User: The target is the ecdysteroid-regulated 16 kDa protein from Papilionidae, and the binder is a nanobody; both are numbered sequentially along the chain shown.

Target: MVEIRPCKKLPCKLKKGTEQFITIEFTPDTDFHDIKNKVSANVFGVNVPFIGVDGNSICSKVFTESDEKAECPLKAGTKYLYKDSFPILSFYPTIAVQVRWALQSSEKEFICFEVPAKIIQ

Starting nanobody: QVQLVESGGGLVQAGGSLRLSCAASGYGFDLLAMGWFRQAPGKEREGVAAMLLDPEVALYADSVKGRFTISRDKGKNTVYLQMDSLKPEDTATYYCAAADKDSITFEPDQWGQGTQVTVSS

Computed backbone of the complex, before any changes:
Amino acid sequence: MVEIRPCKKLPCKLKKGTEQFITIEFTPDTDFHDIKNKVSANVFGVNVPFIGVDGNSICSKVFTESDEKAECPLKAGTKYLYKDSFPILSFYPTIAVQVRWALQSSEKEFICFEVPAKIIQ
Amino acid sequence: QVQLVESGGGLVQAGGSLRLSCAASGYGFDLLAMGWFRQAPGKEREGVAAMLLDPEVALYADSVKGRFTISRDKGKNTVYLQMDSLKPEDTATYYCAAADKDSITFEPDQWGQGTQVTVSS
């Protein structure tokens, strides 16, 4: 399950100067010792990484179902929630983009989804 | 109604250079972006370079970064792709693409006919 707030309807309108919030629910199939974001926007077929989000470890932002902070390594078979926020920065271009968001452990992407979005003033 | 016309393709030795141009013509359009895609036989069309037109921002695929330069002729709706240090794997049909300012999608909505670039070893 993936939730992006305050987005209610696609394409997500990402207003500059606001924060967007993401919650991703996952259950590892093996023990995960580290998890990294892989986040980019596709602009005319050219992938541009989201600065400040792409490539970061998310281990400090993972929670159990009872909302207690978890730490890597994460146990296979246990459900976790990744919760994060990110600002829409003023230097982002005001364009429509397809955002690709993936979570990667041990060089394998275990979650990958795409979100149509429009960066607006 | 906008029409995109590419020119400048051809045959060149590896290590050589070519300059592609794309002119946008017609009336009743205001462009958000122009860019270049390419398609080699048996492969999917891939983005090469894009230019956002206001403000000007150039974006490049990793495979061409440092070798290709996208630019535009101020006062005209023309973009150029300077291709230096060409390799046989750059061989493809190159397409110009554009998005109108009224587009709500992140994908190009106008395409040129294509120009062939062949790089011999």

No binding was measured, so the structures and the effects discussed here are all output of a structure prediction model. The first step is P108E, in CDR3. What does P108 do, and how does the replacement fare?

Advisor: In the parent, P108 rests against the target's F44. P108E is predicted to weaken binding, so the starting design remains the parent. The model gives E108 no settled placement, so its contacts can't be read. A likely reason is that a charged side chain is a poor partner for the aromatic F44.

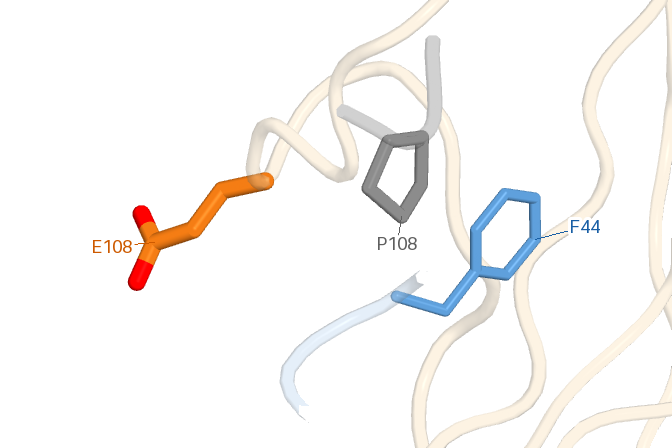
Close-up of P108E laid onto the earlier design's pose, with the old side chain in gray, the new one in orange and the target's F44 in blue. The close-ups each come from a single predicted structure, whose polar contacts are dashed; the text counts only contacts that most of the models share.

User: The next step pairs L32I in CDR1 with P108R in CDR3. What happens with both in place?

Advisor: L32 has no steady contact with the target in this parent, while P108 still sits on F44. The pair is predicted to be deleterious, and the parent is unchanged. Neither new side chain is placed with confidence. Arginine, like glutamate, puts a charge where proline met F44, which may be part of the problem, but the two replacements can't be separated here.

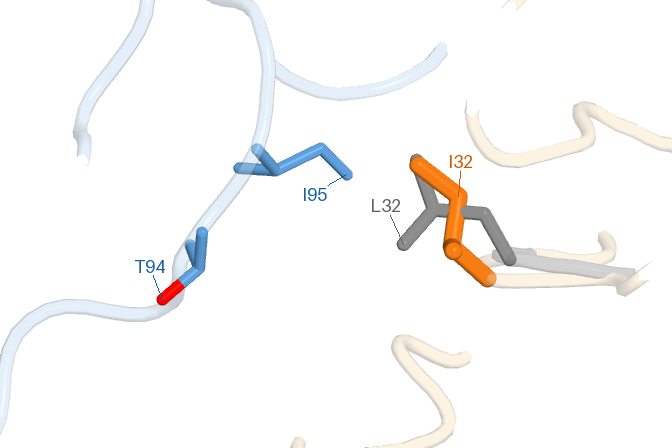
Close-up of L32I, with the target's T94 and I95.

User: Now two CDR3 replacements together: A97G and I104D. What do they change?

Advisor: Both old residues make only marginal contact, A97 with the target's F44 and I104 with its A96. Together the replacements are predicted to strengthen binding, and the double variant becomes the parent. D104 now forms a salt bridge with the target's K118, a natural match of opposite charges. Nearby, the backbone of S103 hydrogen-bonds to K118, and F106 pairs backbone to backbone with F44. L59 loses its contact with V48. G97 touches F44 as lightly as alanine did, so D104 looks the likelier source of the gain, though this step doesn't isolate it.

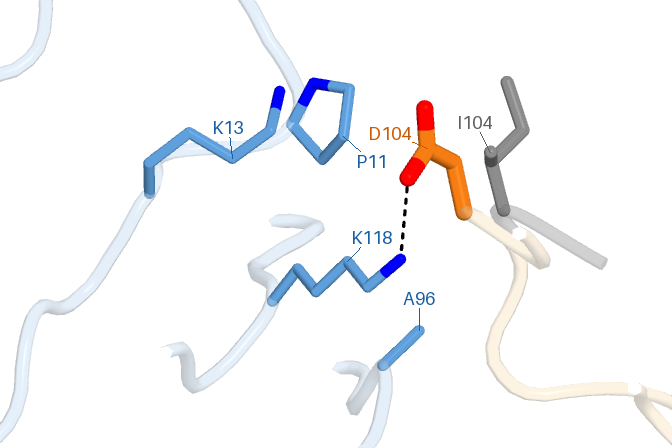
Close-up of I104D, with the target's P11, K13, A96 and K118.

User: From that parent, try L32F in CDR1 with K101R in CDR3. Does a larger aromatic ring at 32 help?

Advisor: L32 now packs against the target's I95, and K101 lies at the edge of K118. The combination is predicted to weaken binding, so it isn't carried forward. F32 keeps the I95 contact, R101 loses its slight touch on K118, L52 gains contact with I95, and F106 gains a backbone-to-backbone hydrogen bond with G45. Those contacts don't explain the loss, and it can't be assigned to either replacement.

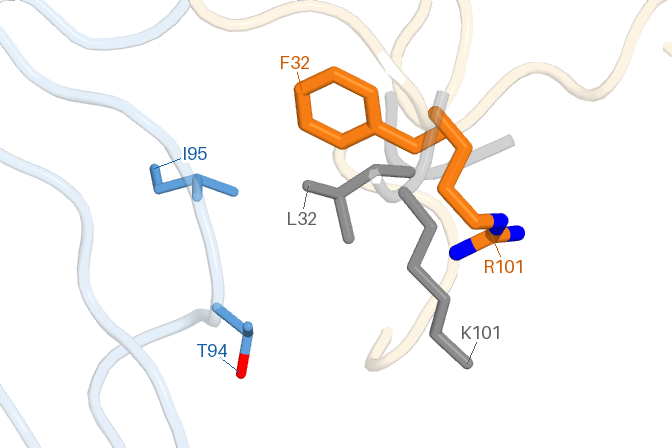
Close-up of L32F and K101R, with the target's T94 and I95.

User: What if the new aspartate in CDR3 loses its charge but keeps its size, as in D104N?

Advisor: This tests the D104 salt bridge with the target's K118 directly. D104N is predicted to be deleterious, and D104 stays in the parent. N104 has no confidently modelled position. Asparagine is close to aspartate in size but neutral, so it can't form a salt bridge with K118. That probably accounts for the loss, and it supports the idea that the negative charge matters here.

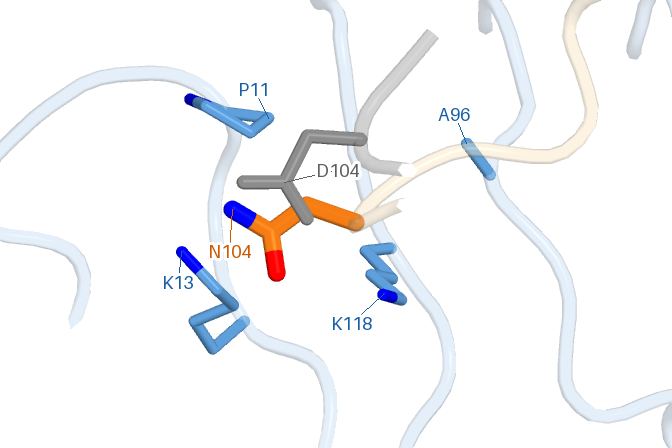
Close-up of D104N laid onto the earlier design's pose, with the target's P11, K13, A96 and K118.

User: Moving to CDR2, the step is D54Y. What is D54 doing?

Advisor: It only grazes the target's T94. Replacing it with tyrosine is predicted to be beneficial, and Y54 joins the parent. In the new model, residue 54 forms a backbone-to-backbone hydrogen bond with T94. Since that bond comes from the backbone, the contacts don't show what the tyrosine side chain itself contributes.

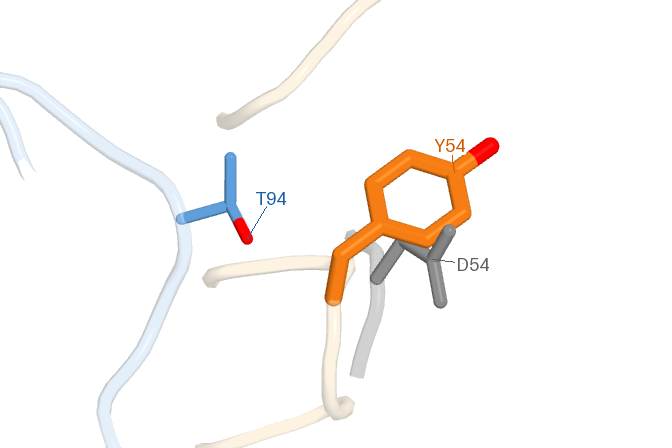
Close-up of D54Y, with the target's T94.

User: Next is G35D, in CDR1. Is there room for a side chain there?

Advisor: G35 has no side chain and comes only marginally close to the target's F44. G35D is predicted to weaken binding by a large margin, and the parent keeps its glycine. The aspartate has no reliable placement. The probable trouble is adding both bulk and negative charge close to an aromatic residue.

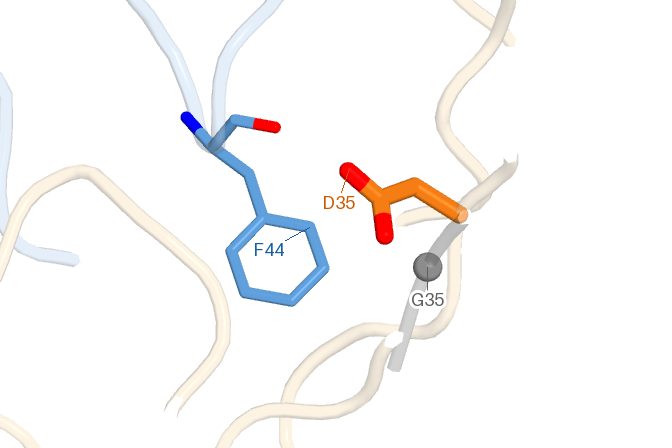
Close-up of G35D, with the target's F44.

User: Then two neighbours in CDR3 both become tyrosine: T105Y and F106Y. What did the originals contribute?

Advisor: T105 makes a marginal contact with the target's A96. F106 does much more, packing on N42, V97 and Q98 and pairing backbone to backbone with F44. The double replacement is predicted to be deleterious, and the parent stands. Y105 packs on T94, while Y106 covers A96, V97 and Q98 and bonds through its backbone to both F44 and G45. Against that, Y54 loses its backbone bond with T94, and S103 loses its own with K118. Those losses may outweigh the new packing, but the model doesn't say which tyrosine is responsible.

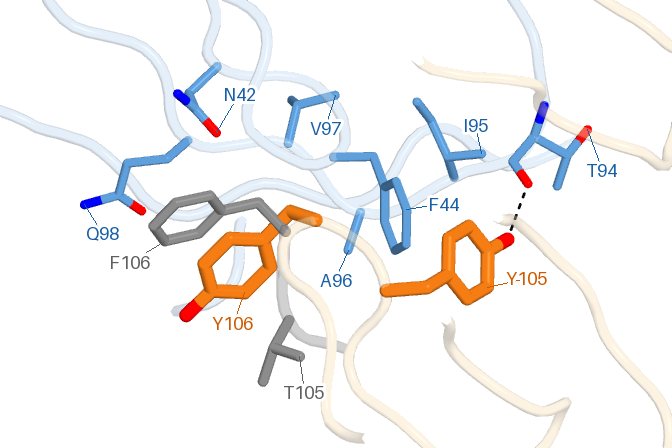
Close-up of T105Y and F106Y, with the target's N42, F44, T94, I95, A96, V97 and Q98.

User: What about F106M alone, swapping the ring for a flexible hydrophobic chain?

Advisor: The parent's F106 has the same contacts as before: N42, V97, Q98 and the backbone of F44. F106M is predicted to weaken binding severely, so it is dropped. M106 keeps the F44 backbone bond but packs on I95 and A96 instead. The Y54 bond with T94, the S103 bond to K118 and the D104 salt bridge with K118 all disappear. Losing so many polar contacts is a plausible reason for the drop.

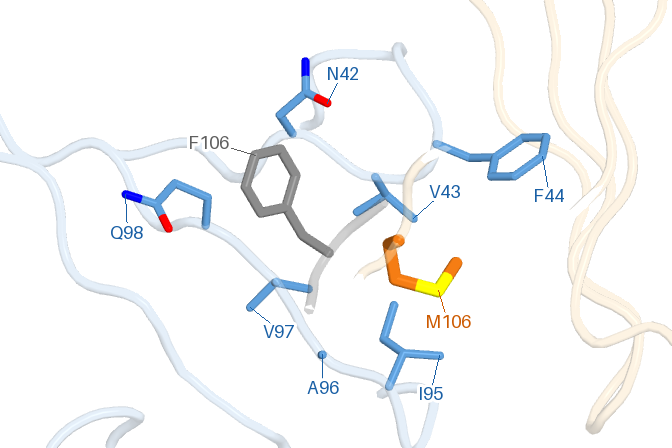
Close-up of F106M, with the target's N42, V43, F44, I95, A96, V97 and Q98.

User: Back in CDR2, the step is A50M. Could a longer side chain cover more of the target?

Advisor: A50 already packs on the target's F44 with a very small side chain. The replacement is predicted to be strongly deleterious, and A50 stays. No confident position emerges for M50. The simplest inference is that methionine is too large for the space beside F44.

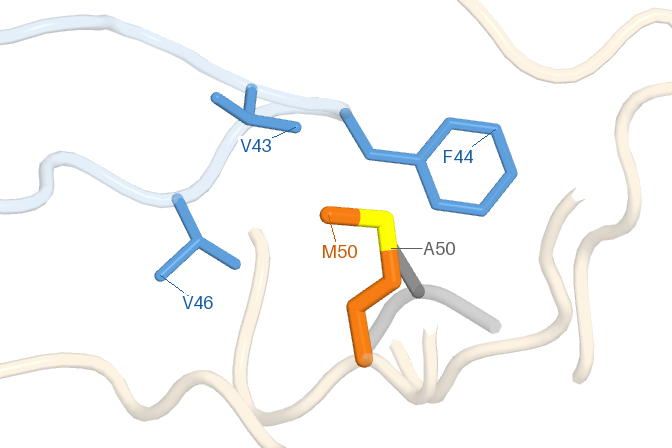
Close-up of A50M, with the target's V43, F44 and V46.

User: And L52W, also in CDR2?

Advisor: L52 packs on the target's V43 and P93, a greasy side chain on a greasy surface. With tryptophan there, binding is predicted to weaken greatly, and the parent keeps leucine. W52 isn't placed confidently. Tryptophan is hydrophobic too, so its much greater size is the likelier difficulty.

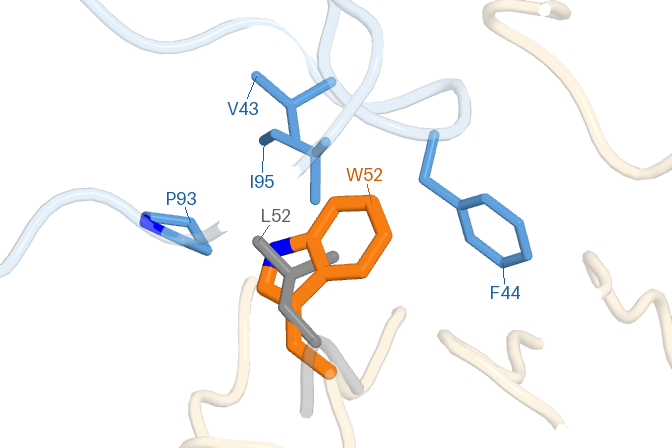
Close-up of L52W, with the target's V43, F44, P93 and I95.

User: Position 97 in CDR3 has been glycine since the paired step. What does G97L do?

Advisor: G97 just brushes the target's F44. G97L is predicted to weaken binding by a wide margin and is left behind. The leucine's position is unresolved in the model. Crowding near F44 is a reasonable explanation, since leucine is far bulkier than glycine.

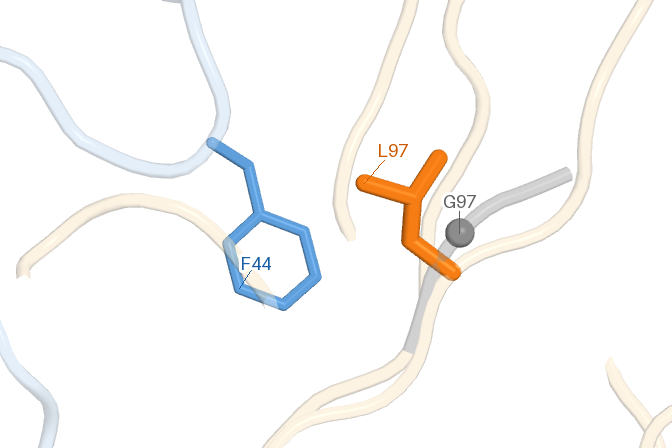
Close-up of G97L, with the target's F44.

User: Another pair: Y54D, which restores the original CDR2 residue, and F106N in CDR3. How do they do together?

Advisor: Y54 holds its backbone bond with the target's T94, and F106 packs on N42, V97 and Q98 while pairing with F44's backbone. The pair is predicted to be neutral, so the parent doesn't change. D54 keeps the backbone bond with T94, confirming that the bond doesn't require tyrosine. N106 retains the old packing, adds a hydrogen bond to N42 and also pairs with G45's backbone. One replacement may offset the other, but the pair can't show that.

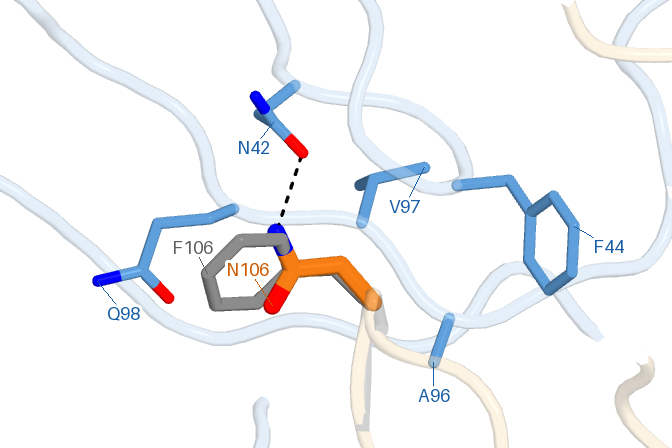
Close-up of F106N, with the target's N42, F44, A96, V97 and Q98.

User: And F106P by itself, with Y54 still in place?

Advisor: It removes the ring that packs on the target's N42, V97 and Q98. Even so, F106P is predicted to strengthen binding by a large margin, and it becomes the parent. P106 packs only on V97 and keeps the backbone bond with F44. Elsewhere, Y54's backbone gains a hydrogen bond to K16, and P55 settles on F91. Those CDR2 contacts may help, but the contacts at 106 itself don't explain so large a gain.

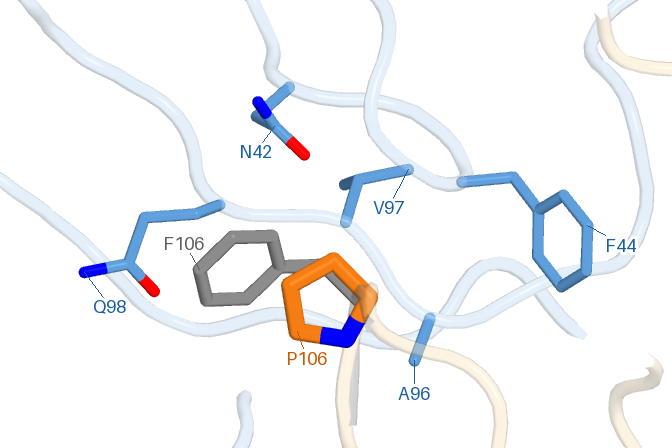
Close-up of F106P, with the target's N42, F44, A96, V97 and Q98.

User: With P106 in the parent, what does G97A do?

Advisor: G97 still only brushes the target's F44. Putting alanine back is predicted to be neutral, and the parent keeps glycine. A97 packs on F44, and D104 gains a salt bridge with K13, while P106 loses its backbone bond with F44. Gains and losses may roughly cancel. A side chain as small as alanine's seems to be tolerated here.

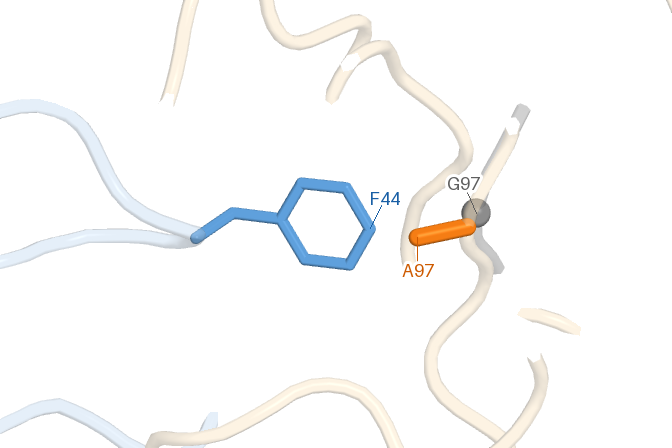
Close-up of G97A, with the target's F44.

User: Then G97F: could a phenylalanine stack against F44?

Advisor: From the same light contact, the replacement is predicted to weaken binding drastically, and it is not kept. F97 does pack on the target's F44, as does L52, and P55 moves to P93. But A50 loses its contact with F44, Y54 loses its backbone bond to K16, and L32 shifts from T94 to I95. The large ring probably displaces neighbours that were already well placed.

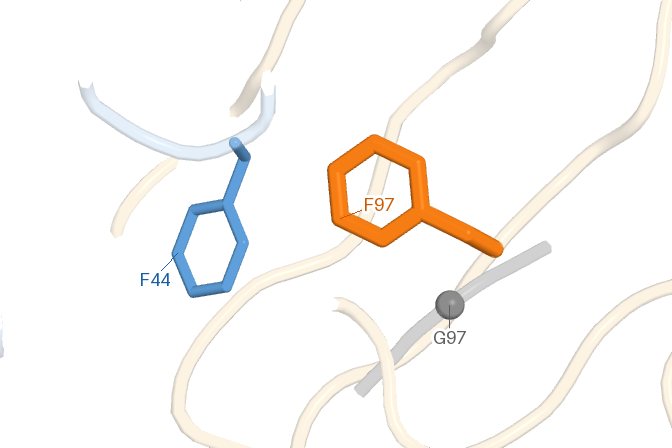
Close-up of G97F, with the target's F44.

User: P108 has been tried with charged residues. How about an aromatic one, P108Y?

Advisor: P108 still packs on the target's F44. P108Y is predicted to be highly deleterious, so proline remains. Y108 does touch F44, but framework residue F37 loses its contacts with F44 and G45. L32 again moves from T94 to I95, L52 reaches F44 and P55 moves to P93. Tyrosine's size is a likely cause, so lack of charge is not enough at this position.

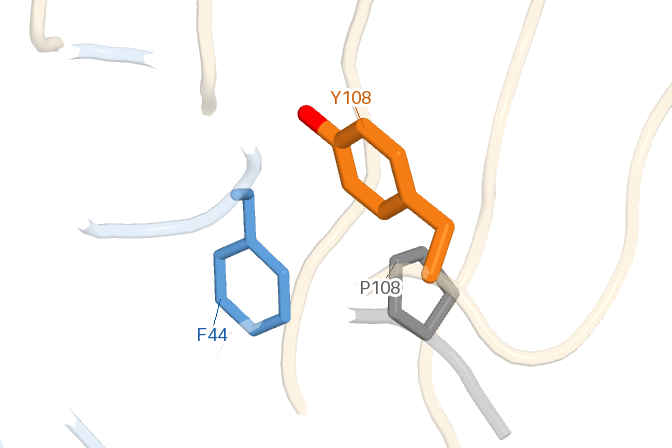
Close-up of P108Y, with the target's F44.

User: And P55F in CDR2?

Advisor: P55 packs on the target's F91. With phenylalanine, binding is predicted to weaken greatly, and the parent keeps P55. F55 packs on P93 instead, and Y54 loses its backbone bonds to both K16 and T94. L32 moves to I95, while P106 gains contact with A96 and a backbone bond with G45. The bulkier ring may disturb the neighbouring backbone contacts.

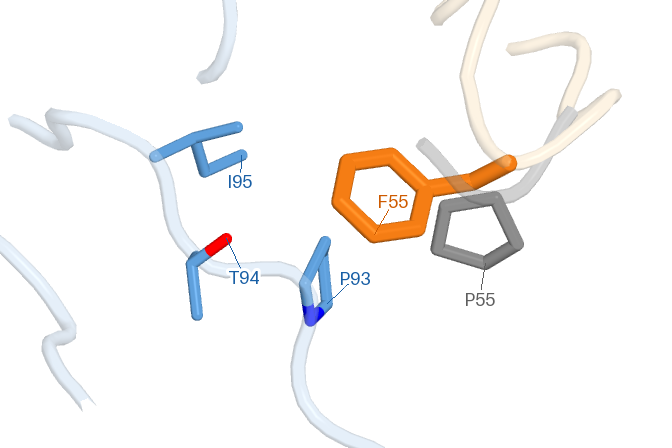
Close-up of P55F, with the earlier binder laid onto the new pose and the target's P93, T94 and I95.

User: Which design comes out best, and what does this target want from a binder?

Advisor: The best is the parent carrying D54Y, A97G, I104D and F106P, predicted to bind far more strongly than the start.

Final design: QVQLVESGGGLVQAGGSLRLSCAASGYGFDLLAMGWFRQAPGKEREGVAAMLLYPEVALYADSVKGRFTISRDKGKNTVYLQMDSLKPEDTATYYCGAADKDSDTPEPDQWGQGTQVTVSS

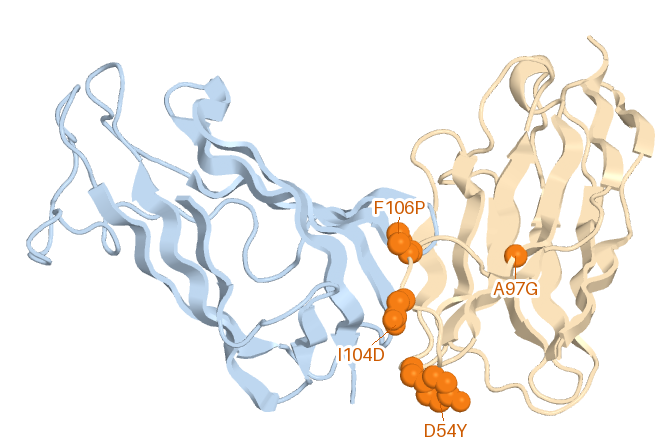
The whole final complex, with the target in pale blue, the binder in pale orange and the side chains that differ from the start as orange spheres.

User: And the general lessons?

Advisor: The predictions favor a snug, mostly hydrophobic fit around the target's F44. A33, F37, A50, A99 and P108 all pack there, and G97 lies close by. Small residues suit 35, 50 and 97: adding aspartate at 35, methionine at 50, or leucine or phenylalanine at 97 is costly, though alanine at 97 is neutral. Proline is favored at 108 over glutamate and tyrosine, and arginine also did poorly there, though only alongside L32I.

In CDR2, leucine at 52 suits V43 and P93 better than tryptophan, and proline at 55 suits F91 better than phenylalanine. L59 covers V43, V46 and V48, but no replacement tests it. Tyrosine at 54 is favored over aspartate when changed alone, for reasons the contacts leave open.

At the edge of the site, the target's K118 wants a negative charge: D104 supplies it, and neutral asparagine does worse. The backbones of K101 and S103 also bond to K118. At 106, proline is strongly favored over phenylalanine and methionine is strongly disfavored, so more side-chain contact there is not a reliable guide. What to avoid, above all, is bulk or charge pressed against F44, even when a new side chain appears to touch it.